User: What is the target? It is listed as a cyclophilin TM1367-like domain-containing protein from a Candidatus Helarchaeota archaeon, and I have these sequences.

Target: MVRTKAPRTVERILAKLPVTGRVSKQQHQLNLTIGIKMGKEKATAQAKAGDIAYWPMGDAISIFLDDMEPYGGINVIGNITSNLDRLMNLRLGTSLKINKK

Starting nanobody: QVQLVETGGGLVQAGGSLRLSCAASGNISSIRIMGWFRQAPGKQRELVAAINSSGYTYYADSVKGRFTISRDNTKGSVYLQMNSLKPEDTAVYYCAANLRGSVNREFDYWGRGTQVTVSS

Here is the predicted structure of the unmutated complex.
């Protein structure tokens, strides 16, 4: 299944970068609150391992460590191509910084 | 800490309505997400509806169009208006809350539940 990325969500996130914050982990979902307060955009109910998405319910950038159905759906914005196993082993409360390339 | 107390459950005939209320006390300013779960005998607990502090809502497919979640952030209250009730809606309904900065859990605090019984 091909999933279309959410372009308006990406633009709103880019306008907030760089962001730094503590990561929270809810089972197989890593979250970094970003505060853009958007709703659904090309949303899907099903996250795949490695997905990077905006999660409207938590107002957060989320990285998914496993296939799951996050509450309220997600706006997919990208994917992780490597180092997923390192993210699975992150300690709770770790600070992460997200920058533009 | 947050404490959650549900009210409004009861017995109602199919097609009827009930309104559930959940009062939060304690550190209510830290609440990020509030929601309603339900659990029927022998079934797993399922999310029925959730609402965040900005008013974004989620509903399970089985209740869309019949149930409405709402929230009073000032009071720390969340409500579930349940219309067009069906016997399949019979369950214990639990209020739940997630706090800002929470780790390890989707929902950190739970009420003790209120019984909703829908007779045919």
């Amino acid at each position: 299944m091909v999933r279309t990325k959410a372009p308006r969500t990406v633009e709103r996130i880019l306008a907030k970068l760089p962001v730094t914050g503590r990561v929270s982990k809810q089972q197989h979902q890593l979250n970094l609150t970003i505060g853009i307060k958007m709703g659904k955009e090309k949303a899907t109910a099903q996250a795949k391992a490695g997905d990077i998405a905006y999660w409207p319910m938590g107002d957060a950038i989320s990285i998914f460590l496993d296939d799951m159905e996050p509450y309220g759906g997600i706006n997919v914005i990208g994917n992780i191509t490597s180092n997923l196993d390192r993210l699975m082993n992150l300690r709770l409360g770790t600070s992460l910084k997200i920058n533009k390339k | 800490q947050v404490q959650l107390v549900e009210t409004g459950g009861g017995l109602v005939q199919a097609g009827g309505s009930l309104r559930l209320s959940c009062a939060a006390s304690g550190n209510i300013s830290s609440i990020r997400i509030m929601g309603w779960f339900r659990q029927a005998p022998g079934k797993q607990r399922e999310l029925v509806a959730a609402i965040n502090s900005s008013g974004y809502t989620y509903y399970a497919d089985s209740v869309k169009g019949r149930f409405t979640i709402s929230r009073d952030n000032t009071k720390g209250s969340v409500y579930l208006q349940m219309n067009s009730l069906k016997p399949e809606d019979t369950a214990v309904y639990y209020c739940a809350a997630n706090l800002r900065g929470s780790v390890n859990r989707e929902f950190d605090y739970w009420g003790r539940g209120t019984q909703v019984t829908v007779s045919s």

Expert: It is an archaeal protein, and this sequence may be just one domain of it. Every structure and binding outcome here is predicted rather than measured.

User: Where is the site?

Expert: It spans the target's S24 to Q27, Q29, K37, G39, K40, W55 to D59, M68, Y71, G72 and L92, across strands, loops and a helical stretch. The starting nanobody, our first working design, has no reliable placement on the target. Its residues are numbered sequentially, not by an antibody scheme.

User: How does a design with Y56->W in CDR2 and N104->Q in CDR3 fare?

Expert: It is predicted to fare worse. Both side chains grow, but neither design docks convincingly, so contacts cannot say which change matters.

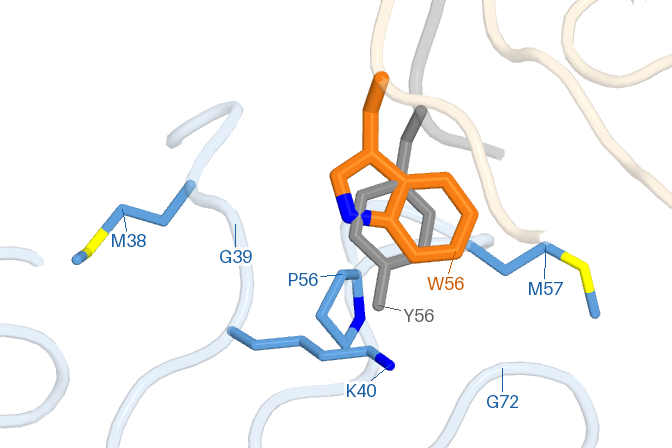
Y56->W near target K40, P56 and M57, with the old side chain gray, the new one orange and target residues blue. Dashes in these pictures mark polar contacts in a single prediction; the text goes by what most predictions agree on, which may be fewer bonds.

User: N98->F in CDR3: gain, loss or wash?

Expert: A predicted loss. A small polar amide becomes a bulky ring, with no dependable pose to show why that hurts.

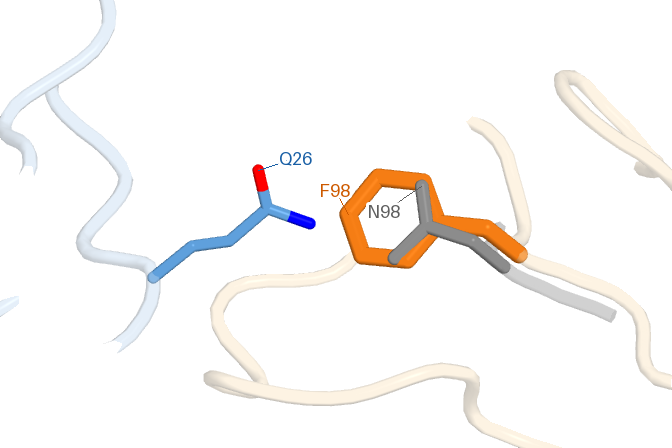
N98->F beside target Q26.

User: Would Y58->K in CDR2 be worth keeping?

Expert: No, modelled binding declines. A flexible, positive side chain replaces the aromatic one, and the placement stays uncertain.

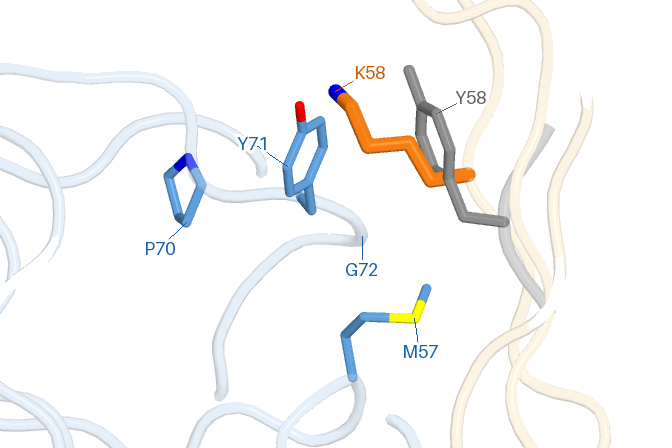
Y58->K near target M57, Y71 and G72.

User: True or false: I33->R in CDR1 with S54->N in CDR2 costs some binding.

Expert: True, as predicted. One change puts a charge in place of a hydrophobic side chain and the other lengthens a polar one. Their effects cannot be separated, and no trustworthy contacts emerge.

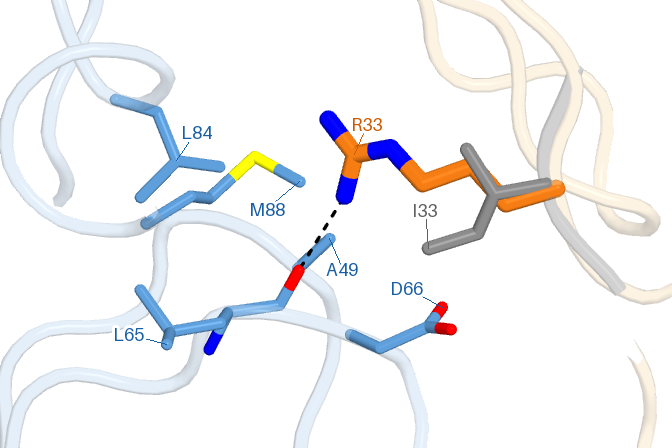
I33->R near target L65, D66 and L84, with the old binder overlaid on the new pose.

User: Does binding survive Y56->D with Y58->R intact?

Expert: No, it is expected to weaken. CDR2 trades two rings for opposite charges, again without a settled pose to explain the result.

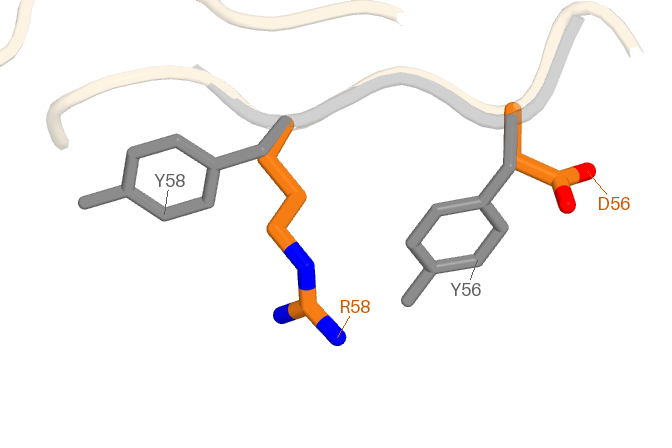
Y56->D and Y58->R, with the old binder overlaid on the new pose and no target residue close enough to draw.

User: How does V103->S in CDR3 compare with the working design?

Expert: It comes out worse in the prediction. Losing hydrophobic surface may matter, though no reliable contacts confirm that.

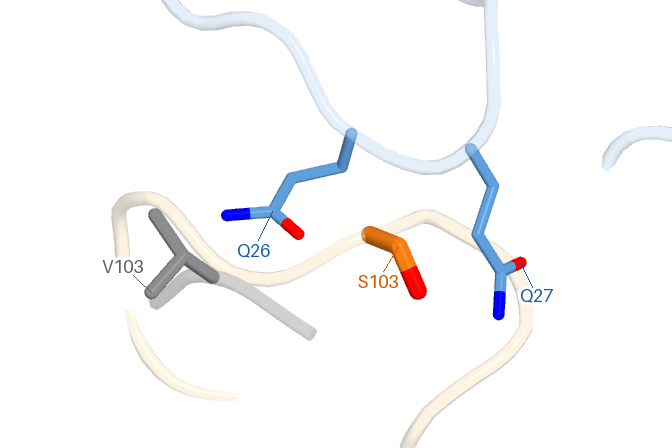
V103->S near target Q26 and Q27, with the old binder overlaid on the new pose.

User: And V103->I: gain, loss or wash?

Expert: A predicted wash, with the docking still unresolved. Isoleucine keeps valine's branched, oily character, so its being tolerated where serine is not suggests a hydrophobic preference.

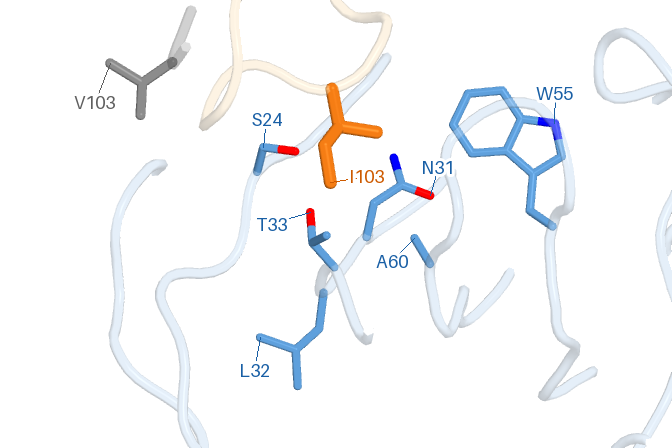
V103->I near target N31, T33 and W55, with the old binder overlaid on the new pose.

User: Is E106->P in CDR3 worth adopting?

Expert: Not especially; computed binding barely changes. The glutamate has no definable partners, while the proline rests against target Q26 and Y71. That hints at room for a nonpolar group, but the change is not kept.

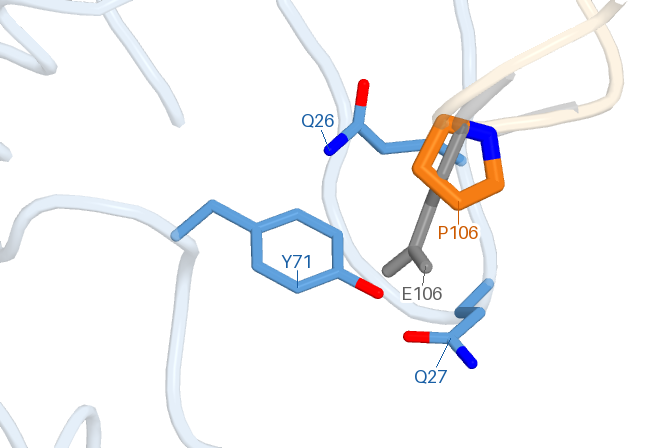
E106->P near target Q26, Q27 and Y71.

User: True or false: Y56->A on its own costs binding.

Expert: True, in the model. Removing the ring may take away useful surface, but neither pose is firm enough to tell. The starting sequence remains the working design.

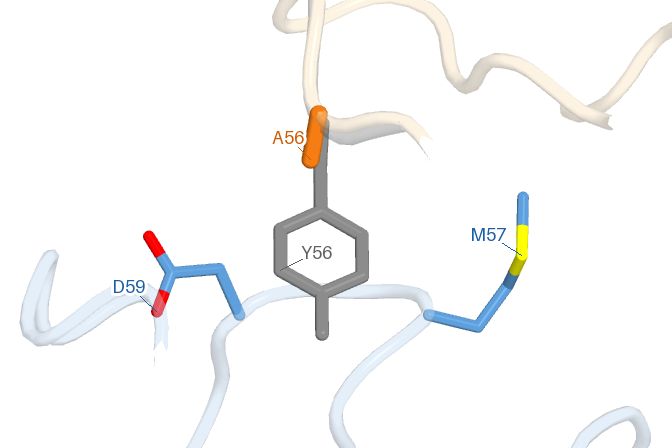
Y56->A near target M57 and D59, with the old binder overlaid on the new pose.

User: Does binding hold up under S54->N with E106->F?

Expert: Yes, and it is predicted to improve. A credible pose now appears. The binder's N54 lies against target K37 and hydrogen-bonds to D59, while its F106 nestles against target Q26, W55 and Y71. An amide suits the charged patch, and a ring suits the aromatic one. Neither change is tried alone, so they share the credit, and both enter the working design.

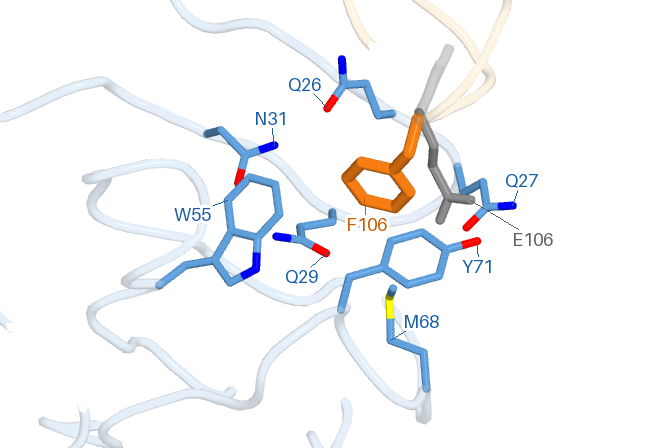
E106->F among target Q26, W55, Y71 and their neighbors.

User: How does N104->F fare against that?

Expert: About equally, by prediction. The binder's N104 makes a backbone-to-backbone hydrogen bond with target K25, whereas F104 touches target L92 instead. The new hydrophobic contact may just offset the lost bond. N104 stays.

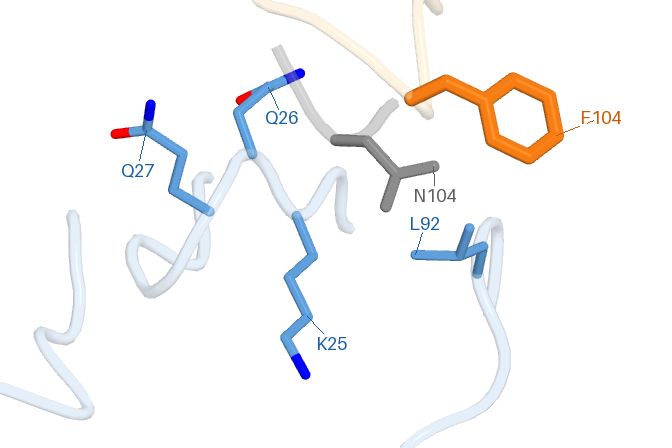
N104->F near target K25, Q27 and L92.

User: Y58->R with N104->Y: gain, loss or wash?

Expert: A large predicted loss. The binder's Y58 sits against target G72 and its N104 bonds to target K25, but with both changed the pose becomes unreliable. Since phenylalanine is tolerated at 104 and lysine does poorly at 58, I suspect the arginine, though this design cannot isolate it.

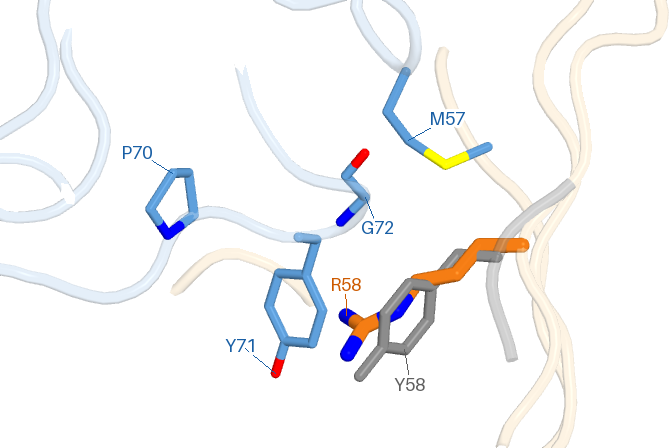
Y58->R near target M57, Y71 and G72.

User: Would F106->D be one to keep?

Expert: No, binding is expected to decline. The ring's contacts with target Q26, W55 and Y71 go, and so does any dependable pose. A short, charged side chain probably cannot cover that aromatic patch, and would be costly to shield from water.

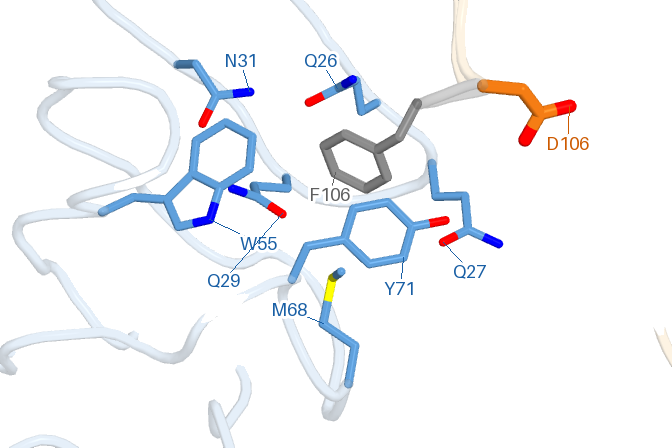
F106->D near target Q26, W55 and Y71.

User: True or false: N98->D costs binding.

Expert: False; it gains predicted binding. The binder's N98 has no consistent partner, but D98 hydrogen-bonds to target Q26. Elsewhere, binder R32 settles against target W55, and binder R105 forms a backbone hydrogen bond with Q26. A carboxylate is a strong acceptor for a glutamine's amide, which plausibly steadies this region, and phenylalanine at 98 could offer no such bond. D98 joins the working design.

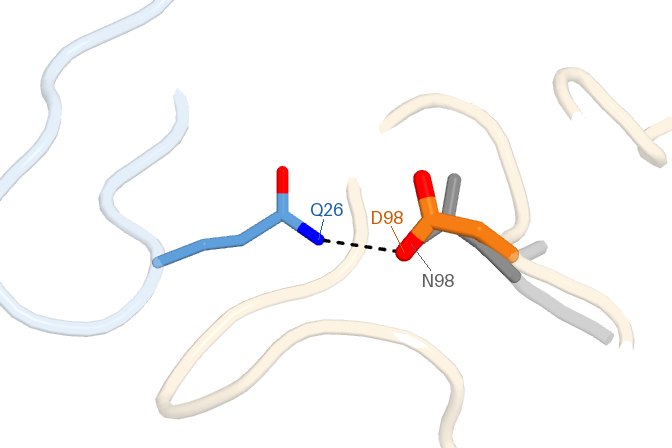
N98->D beside target Q26.

User: Does binding come through Y58->T intact?

Expert: Yes, and the model has it improving. The binder's Y58 touches only target G72, while T58 reaches both M57 and G72, and binder Y56 now meets G72 too. A compact, neutral side chain seems to let CDR2 sit closer, which would also fit the poor showing of long lysine and arginine here. T58 is carried forward.

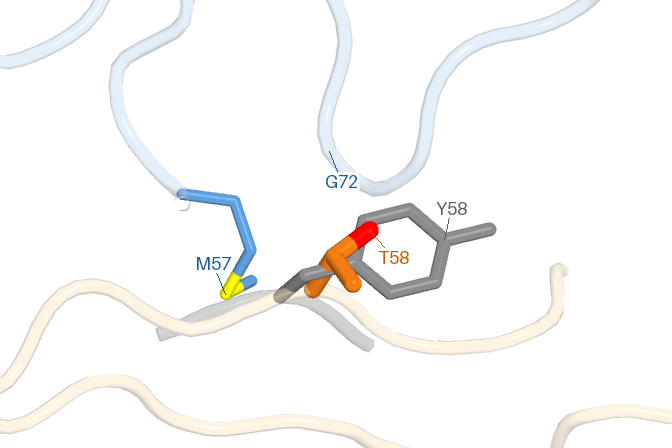
Y58->T beside target M57 and G72.

User: How does F106->T fare?

Expert: Worse, in the prediction. The binder's F106 by now spans target Q26, Q27, Q29, W55 and Y71. Threonine keeps W55 and Y71 and hydrogen-bonds to Q26, and binder F37 picks up Y71. However, contact with Q27 and Q29 goes, binder R32 loses its hold on target Q26 and W55, and binder N104 loses its backbone bond to target K25. The large ring apparently supports the surrounding contacts as well as its own, so F106 stays.

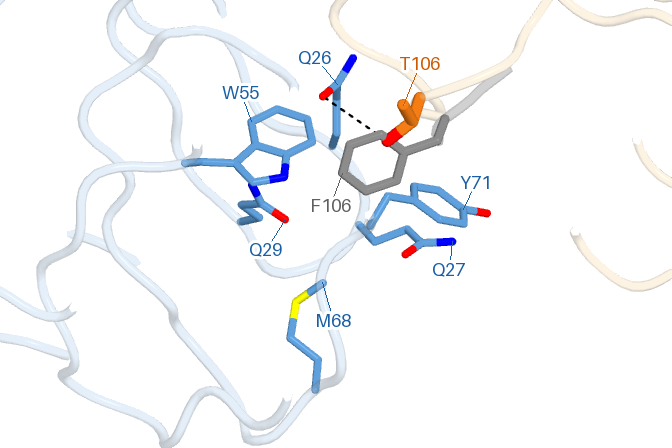
F106->T near target Q26, Q29, W55 and Y71.

User: R32->K in CDR1: gain, loss or wash?

Expert: A large computed loss. The binder's R32 hydrogen-bonds to target Q26 and lies against W55 and G58, whereas K32 bonds to target T33 and the pose shifts. Binder S102 gains a bond to target Q26, and binder V103 meets Q29 and W55. But binder I33, Y56 and D98 lose their contacts with target W55, G72 and Q26, respectively. Lysine keeps the charge, so the likely need is arginine's flat guanidinium group, which can donate hydrogen bonds while lying against a ring. R32 stays.

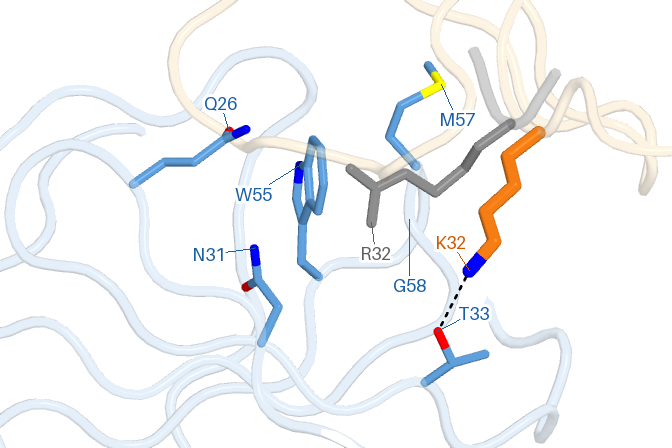
R32->K near target Q26, T33, W55 and G58.

User: Which design is best overall?

Expert: The one carrying S54->N, Y58->T, N98->D and E106->F. It is predicted to bind far better than the start, with moderate confidence in the interface.

Final nanobody: QVQLVETGGGLVQAGGSLRLSCAASGNISSIRIMGWFRQAPGKQRELVAAINSNGYTTYADSVKGRFTISRDNTKGSVYLQMNSLKPEDTAVYYCAADLRGSVNRFFDYWGRGTQVTVSS

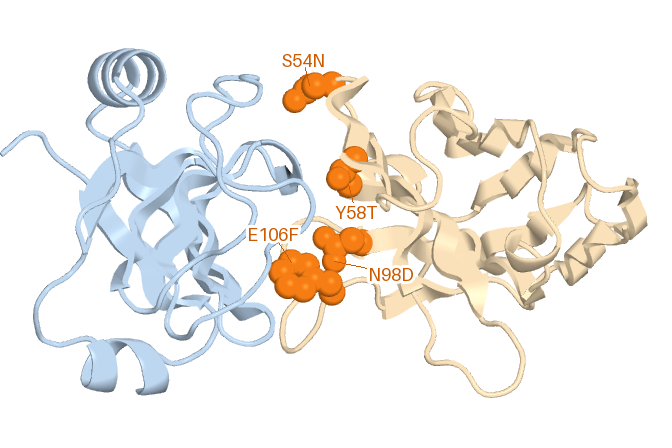
The final complex, with the target pale blue, the binder pale orange and side chains that differ from the start as orange spheres.

User: So what does this target want from a binder?

Expert: The predictions favor covering the target's W55 and Y71 while hydrogen-bonding around its Q26. On the binder, that means a large hydrophobic ring at 106, arginine at 32 and aspartate at 98, with the backbone at 104 and 105 bonding to target K25 to Q27. Binder I33 adds hydrophobic contact with target W55 and M57, and binder L47 and F107 with Y71. A branched hydrophobic residue suits 103, beside target L92.

In CDR2, they favor compact threonine at 58 and tyrosine at 56, which lies across target G39, K40, P56, M57 and G72 and bonds to the G72 backbone. Binder A50 and N52 also meet target M57, though neither is varied. Asparagine at 54 bonds to target D59, but its separate contribution is unknown.

The predictions argue against lysine at 32, alanine at 56, long positive side chains at 58, phenylalanine at 98, serine at 103, and small polar or acidic residues at 106. The evidence for 56, 103 and phenylalanine at 98 is the hardest to interpret, because those designs lack a reliable pose.